# A nanobody against a TIM44-like domain

An aspartate on a β-strand marks this site, offering a charged hydrogen-bonding partner among hydrophobic and aromatic neighbours. It belongs to the target, a TIM44-like domain-containing protein from Lactococcus lactis subsp. cremoris.

Target sequence: MNDPALAQEIEEIFLNVQEAWDKQDLQSLSPFYGDQLYEKHQKVLEKMRNKGQINHTRSAILDGITRYKEIKDNQFEVDLYFVAIDYLVSIDSGQIISGNNQYRREFKQRWTFSGQKGALRVEKMREFKI

Starting nanobody: QVQLVESGGGLVQAGGSLRLSCAASGSIISNAYTGWYRQAPGKQRELVAAITRRGRIEYADSVKGRFTLSRDNAKNTVYLQMNSLKPEDTAVYYCNVNRGTQYWGQGTQVTVSS

Backbone model:
């Protein structure tokens, strides 16, 4: 990423998303989530809670921002490479259903942003298997 | 199959230094999240230091300023320089490589005498 101010804003949003997801508090992200993404992620969290499950994402480190690509309507895409602790637990028992709560694993996601620097909103997130 | 070989552990007086090495088969270290964990008797294994694929380094708060992690991609090796050692640093130190699957070395003992 050859724009330090843009990279810093993207990293700040990224870290806030991880924390809000971990705390089940997506409402704190409404200023920087597009409306459709917000509704989508609220439904995902609701389904997990209906199953008695919580997904935790902790200790995230953003490792790289690559593949900057402008698209229509003042939007751009980037690929985010990061590591984090990621695991799913049962609310009732506290047992780990999947993942690991001690070791980070690698992720790659493609995020679509809209808006201008200082006022970015996330419109889409796509996960890639690595 | 990836194999990790740790070396450089031993007995040292408080205030002393040790350098741990972890060599891997293949080029796995240069392309993976790699680091060191340690485990003292009766305690959980804890992160000491790790380096990402793209070179970002994180240290546990208890070792910041005393330990330095480095990676030599040509030798497919990661190093942990441990300075100003304290008795509470006594543990078995494990090399870890994460590349879809977690790979662990056999461990190397570090003992810091007061």
């Amino acid at each position: 990423m050859n724009d330090p101010a843009l990279a810093q804003e993207i990293e700040e949003i990224f870290l806030n998303v991880q924390e809000a997801w971990d705390k089940q508090d997506l409402q704190s992200l409404s200023p920087f989530y597009g409306d459709q993404l917000y509704e989508k992620h609220q439904k995902v969290l609701e389904k997990m809670r209906n199953k008695g499950q919580i997904n935790h994402t902790r200790s995230a480190i953003l490792d790289g921002i690559t593949r900057y690509k402008e698209i229509k309507d003042n939007q751009f895409e980037v690929d985010l490479y990061f590591v984090a602790i990621d695991y799913l637990v049962s609310i009732d028992s506290g047992q780990i259903i999947s993942g690991n709560n001690q070791y980070r694993r690698e992720f790659k996601q493609r995020w679509t942003f809209s808006g201008q620097k200082g006022a970015l909103r996330v419109e889409k997130m796509r996960e890639f298997k690595i | 199959q990836v194999q990790l070989v740790e070396s450089g552990g031993g007995l040292v007086q408080a205030g002393g230094s040790l350098r741990l090495s972890c060599a891997a088969s293949g080029s796995i270290i240069s392309n993976a999240y790699t680091g060191w964990y340690r485990q003292a008797p009766g305690k959980q294994r804890e992160l000491v230091a790790a380096i990402t694929r793209r070179g970002r380094i994180e240290y546990a708060d208890s070792v910041k300023g005393r330990f330095t992690l480095s990676r030599d991609n040509a030798k497919n090796t990661v190093y942990l320089q441990m300075n100003s050692l304290k008795p509470e640093d006594t543990a078995v130190y494990y090399c870890n490589v994460n590349r879809g699957t977690q790979y662990w070395g056999q461990g190397t003992q570090v003992t810091v005498s007061s």

Residues are numbered sequentially along each chain, without an antibody numbering scheme. All structures and binding effects here were computed rather than measured, and may be mistaken.

The binder's CDR2 began against that aspartate, D63, while its CDR1, CDR3 and framework met the target's V83 and Y103 to E106. Each round changed the incumbent, the best design so far, and was compared with it.

## Round 1: T52→S and R56→F

In CDR2, T52 packed and hydrogen-bonded against the target's D63. R56 touched target I61, bonded to the L62 backbone and formed a salt bridge with E11.

Computed binding went down, and the pair was dropped. No reliable pose emerged. Losing threonine's methyl group or arginine's polar contacts could each have been responsible.

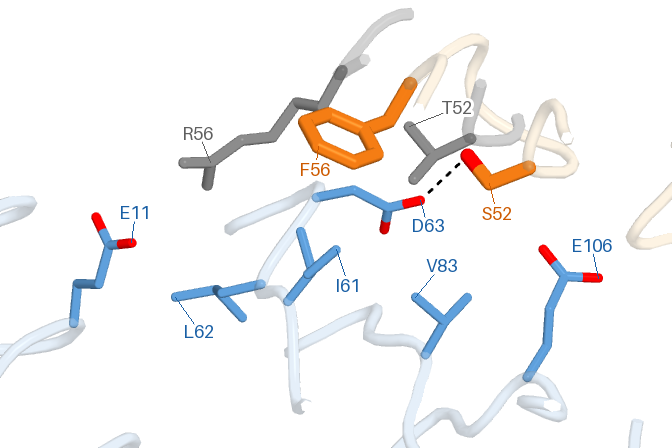
T52→S and R56→F near target E11, I61, L62 and D63, with old side chains gray, new ones orange and target residues blue. In every panel, a dashed line is a polar contact in that particular model; the discussion ignores those that don't recur across predictions.

## Round 2: R53→K

R53, also in CDR2, formed a salt bridge with the target's E106.

The modelled interaction held steady, so arginine stayed. Lysine only grazed target D63 and E106, suggesting that the bridge contributed little in this design.

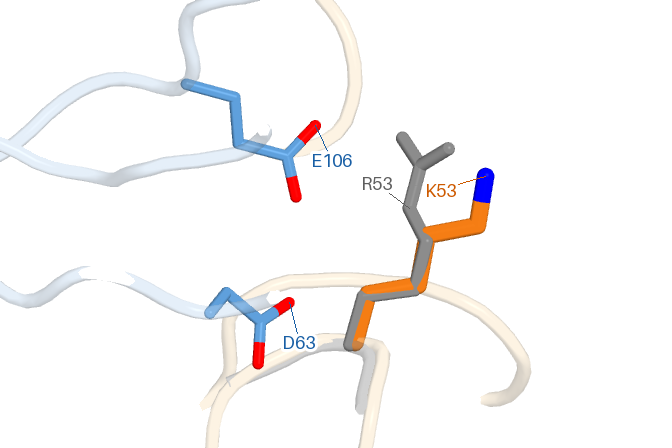
R53→K beside target D63 and E106.

## Round 3: N98→H

N98 in CDR3 rested against the target's R105.

Computed binding was about the same, and the incumbent remained. Histidine added packing and a backbone hydrogen bond with target E106, while binder Q102 bonded to the target's R104 backbone. Why these additions brought no gain was unclear.

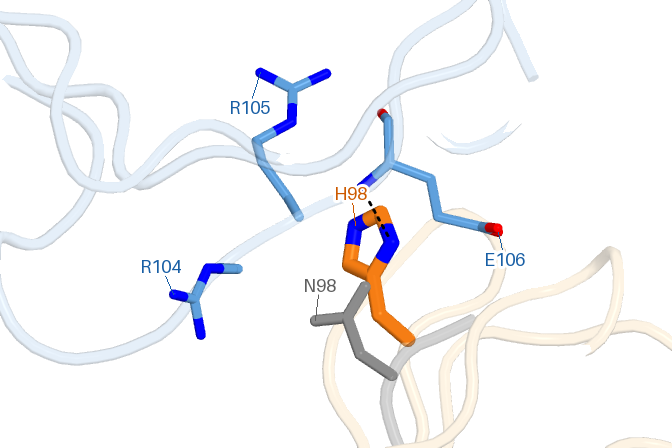
N98→H beside target R104, R105 and E106.

## Round 4: Q102→I

The binder's Q102, in CDR3, lay against the target's Y103.

The replacement left computed binding essentially unchanged and was not kept. Isoleucine found no lasting contact, and binder N98 stopped packing on target R105. Both original contacts were apparently dispensable here.

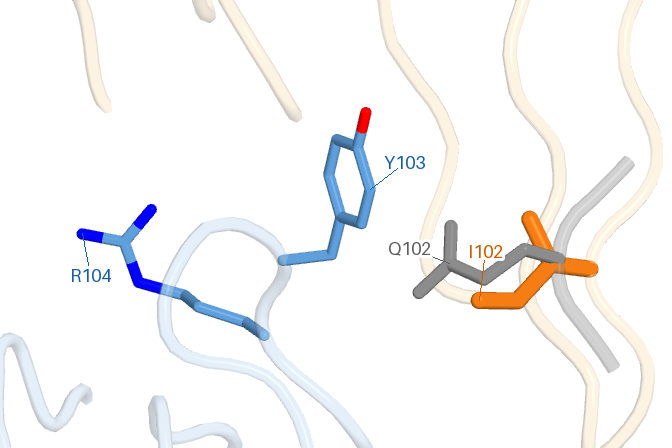
Q102→I near target Y103 and R104.

## Round 5: T52→W

T52 sat against the target's D63, hydrogen-bonded to it.

The modelled interaction became much weaker, and threonine was retained. The complex had no dependable pose. Tryptophan lacks the hydroxyl and was probably too bulky for a position so close to the strand.

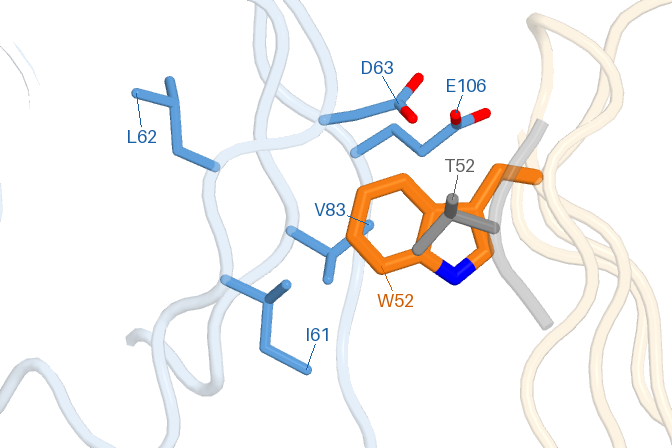
T52→W among target I61, L62, D63, V83 and E106.

## Round 6: T52→S and N98→A

These replacements shortened T52, a partner of target D63, and N98, which touched target R105.

Down went computed binding, leaving the incumbent in place. Again the pose was uncertain. Serine had now appeared in both weakened pairs, hinting that threonine's methyl mattered, but it was never tested alone.

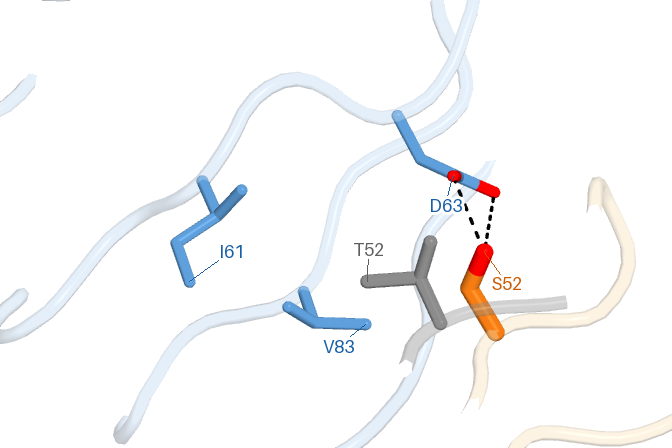
T52→S near target I61, D63 and V83.

## Round 7: A32→V

A32 in CDR1 made only glancing contact with the target's E106.

Computed binding hardly moved, and alanine stayed. Valine was just as distant a partner for E106, as might be expected at the interface's edge.

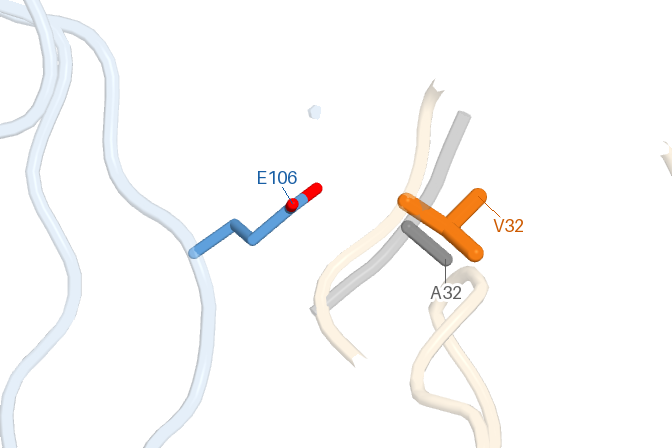
A32→V near target E106.

## Round 8: R54→F

R54 in CDR2 packed against the target's D63 and Y81, and its backbone hydrogen-bonded to D63.

Computed binding rose sharply, making this the new incumbent. Phenylalanine kept those contacts and extended over target G64 and T66. Glycine has no side chain, so it plausibly left room for a flat ring beside Y81.

Binder R53 also gained packing on target Y81, E106 and I130. The improvement came even though binder Y33 lost its hydrogen bonds to target R104 and E106, and R56 its bridge to E11.

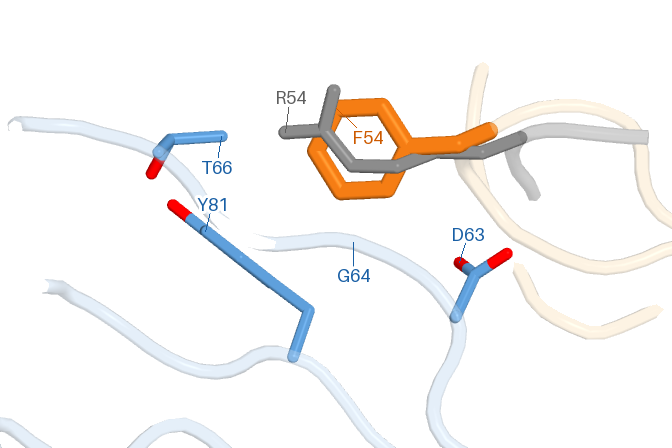
R54→F beside target D63, G64, T66 and Y81.

## Round 9: F54→N and R56→T

F54 covered the target's D63, G64, T66 and Y81, while R56 bonded to the L62 backbone.

The pair greatly weakened the modelled interaction and was discarded. No trustworthy pose remained. Losing the ring was a likely cause, although the short threonine may also have failed to reach L62.

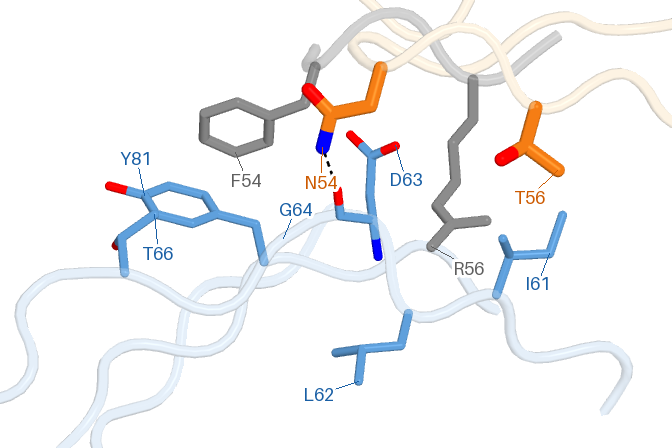
F54→N and R56→T near target L62, D63, G64, T66 and Y81.

## Round 10: Y33→N

Y33 in CDR1 lay against the target's V83 and R104.

Computed binding fell steeply, so tyrosine stayed. Asparagine merely brushed target V83 and E106, and binder R53 lost packing on E106 and I130. A new bond from binder N98 to the target's R104 backbone did not compensate. The small amide probably could not fill the ring's place.

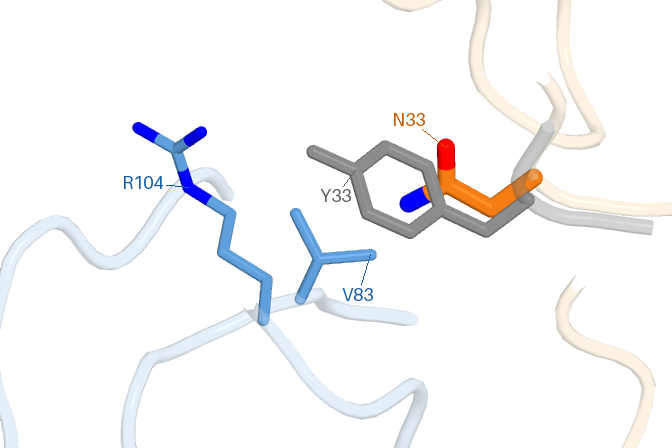
Y33→N beside target V83 and R104.

## Round 11: R56→K and E58→D

Both CDR2 replacements preserved charge. R56 bonded to the target's L62 backbone, and E58 formed a salt bridge with target R104.

The modelled interaction got stronger, and both joined the incumbent. K56 kept the backbone bond and added packing on D63, while D58 kept the bridge and packed on I61. Binder Y33 regained its hydrogen bond to R104. Shorter side chains may have fitted more snugly, but neither could be credited separately.

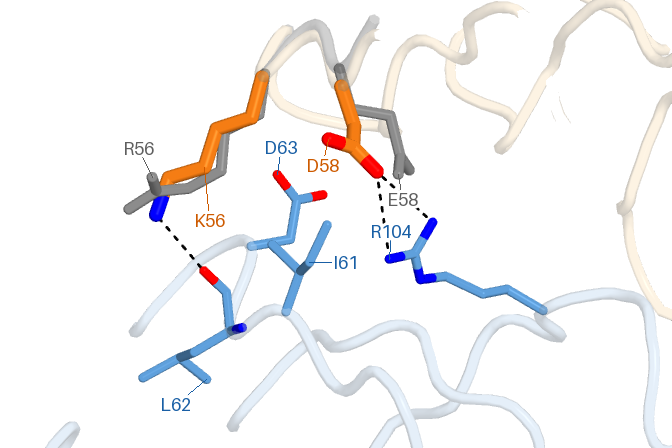
R56→K and E58→D beside target I61, L62, D63 and R104.

## Round 12: N98→K

By now N98 only skimmed the target's R104, R105 and E106.

With lysine, computed binding went down, and the incumbent stood. K98 grazed R104 alone. Despite new contacts elsewhere, binder Y33 lost its bond to R104 and binder W104 its packing on target Y103. A positive charge beside the target's arginines was probably unfavourable.

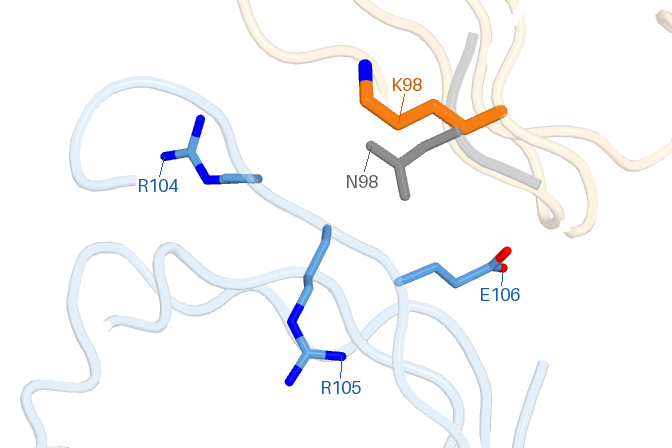
N98→K near target R104, R105 and E106.

## Round 13: N98→Y

This replacement addressed the same asparagine, loosely placed beside target R104 to E106.

Computed binding went up, and Y98 was carried forward. It packed on R105 and E106 and hydrogen-bonded to R105. Framework Y37 gained a bond to the target's R104 backbone, though binder R53 left I130. A large neutral ring with a hydroxyl seemed to suit this charged surface, perhaps covering it better than histidine had in the earlier design.

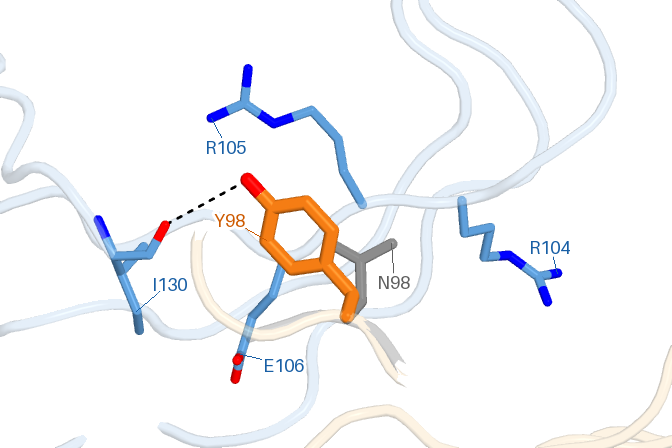
N98→Y near target R104, R105, E106 and I130.

## Round 14: F54→V

F54 packed on the target's D63, G64 and Y81, with its backbone bonded to D63.

A much weaker modelled interaction ruled valine out. It retained only packing on D63. Binder R53 lost packing on target Y81 and E106, and Y37 lost its bond to R104. Hydrophobicity alone was apparently insufficient without the ring's reach.

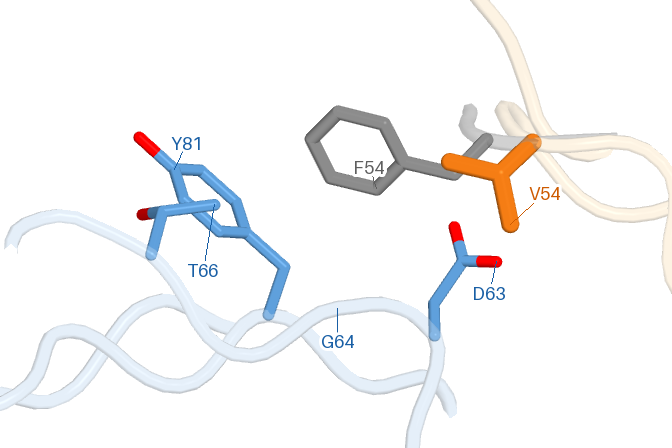
F54→V beside target D63, G64, T66 and Y81.

## Round 15: Y33→I and Q102→D

Y33 packed on target V83 and R104 and hydrogen-bonded to R104. Binder Q102 bonded to that arginine's backbone.

Computed binding dropped a long way, and neither replacement was kept. I33 touched V83, R105 and E106 but left R104, while D102 formed a salt bridge with R105. Binder Y98 lost its bond to R105 and packing on E106, and Y37 its bond to R104. Removing Y33 may have been costly again, or aspartate may have competed with Y98 for R105.

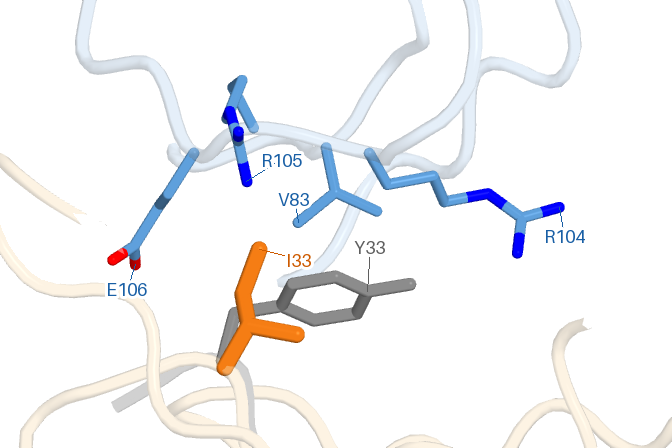
Y33→I beside target V83, R104, R105 and E106.

## The final design

The best design came from round 13 and carried R54→F, R56→K, E58→D and N98→Y. Its computed binding was far stronger than the start's, and its interface was modelled with confidence.

Final sequence: QVQLVESGGGLVQAGGSLRLSCAASGSIISNAYTGWYRQAPGKQRELVAAITRFGKIDYADSVKGRFTLSRDNAKNTVYLQMNSLKPEDTAVYYCNVYRGTQYWGQGTQVTVSS

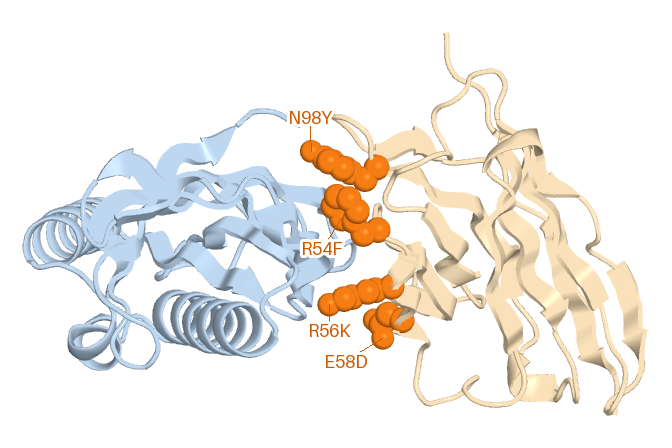
The final complex, with the target pale blue, the binder pale orange and side chains that differ from the start as orange spheres.

## What this target wants

The predictions favor aromatic rings at key binder positions: F54 over the target's G64 and Y81, Y33 against V83 and R104, and Y98 along R105 and E106. Around them, they favor a small, hydrogen-bonding T52 at target D63, and the pairing of K56 at the L62 backbone with D58 at R104. Framework Y37 and W104 completed the modelled interface on target Y103.

Binder positions 32, 53 and 102 each tolerated the lone replacement tried in the starting design. The predictions argue against bulk at 52, smaller non-aromatic side chains at 33 or 54, and a positive charge at 98.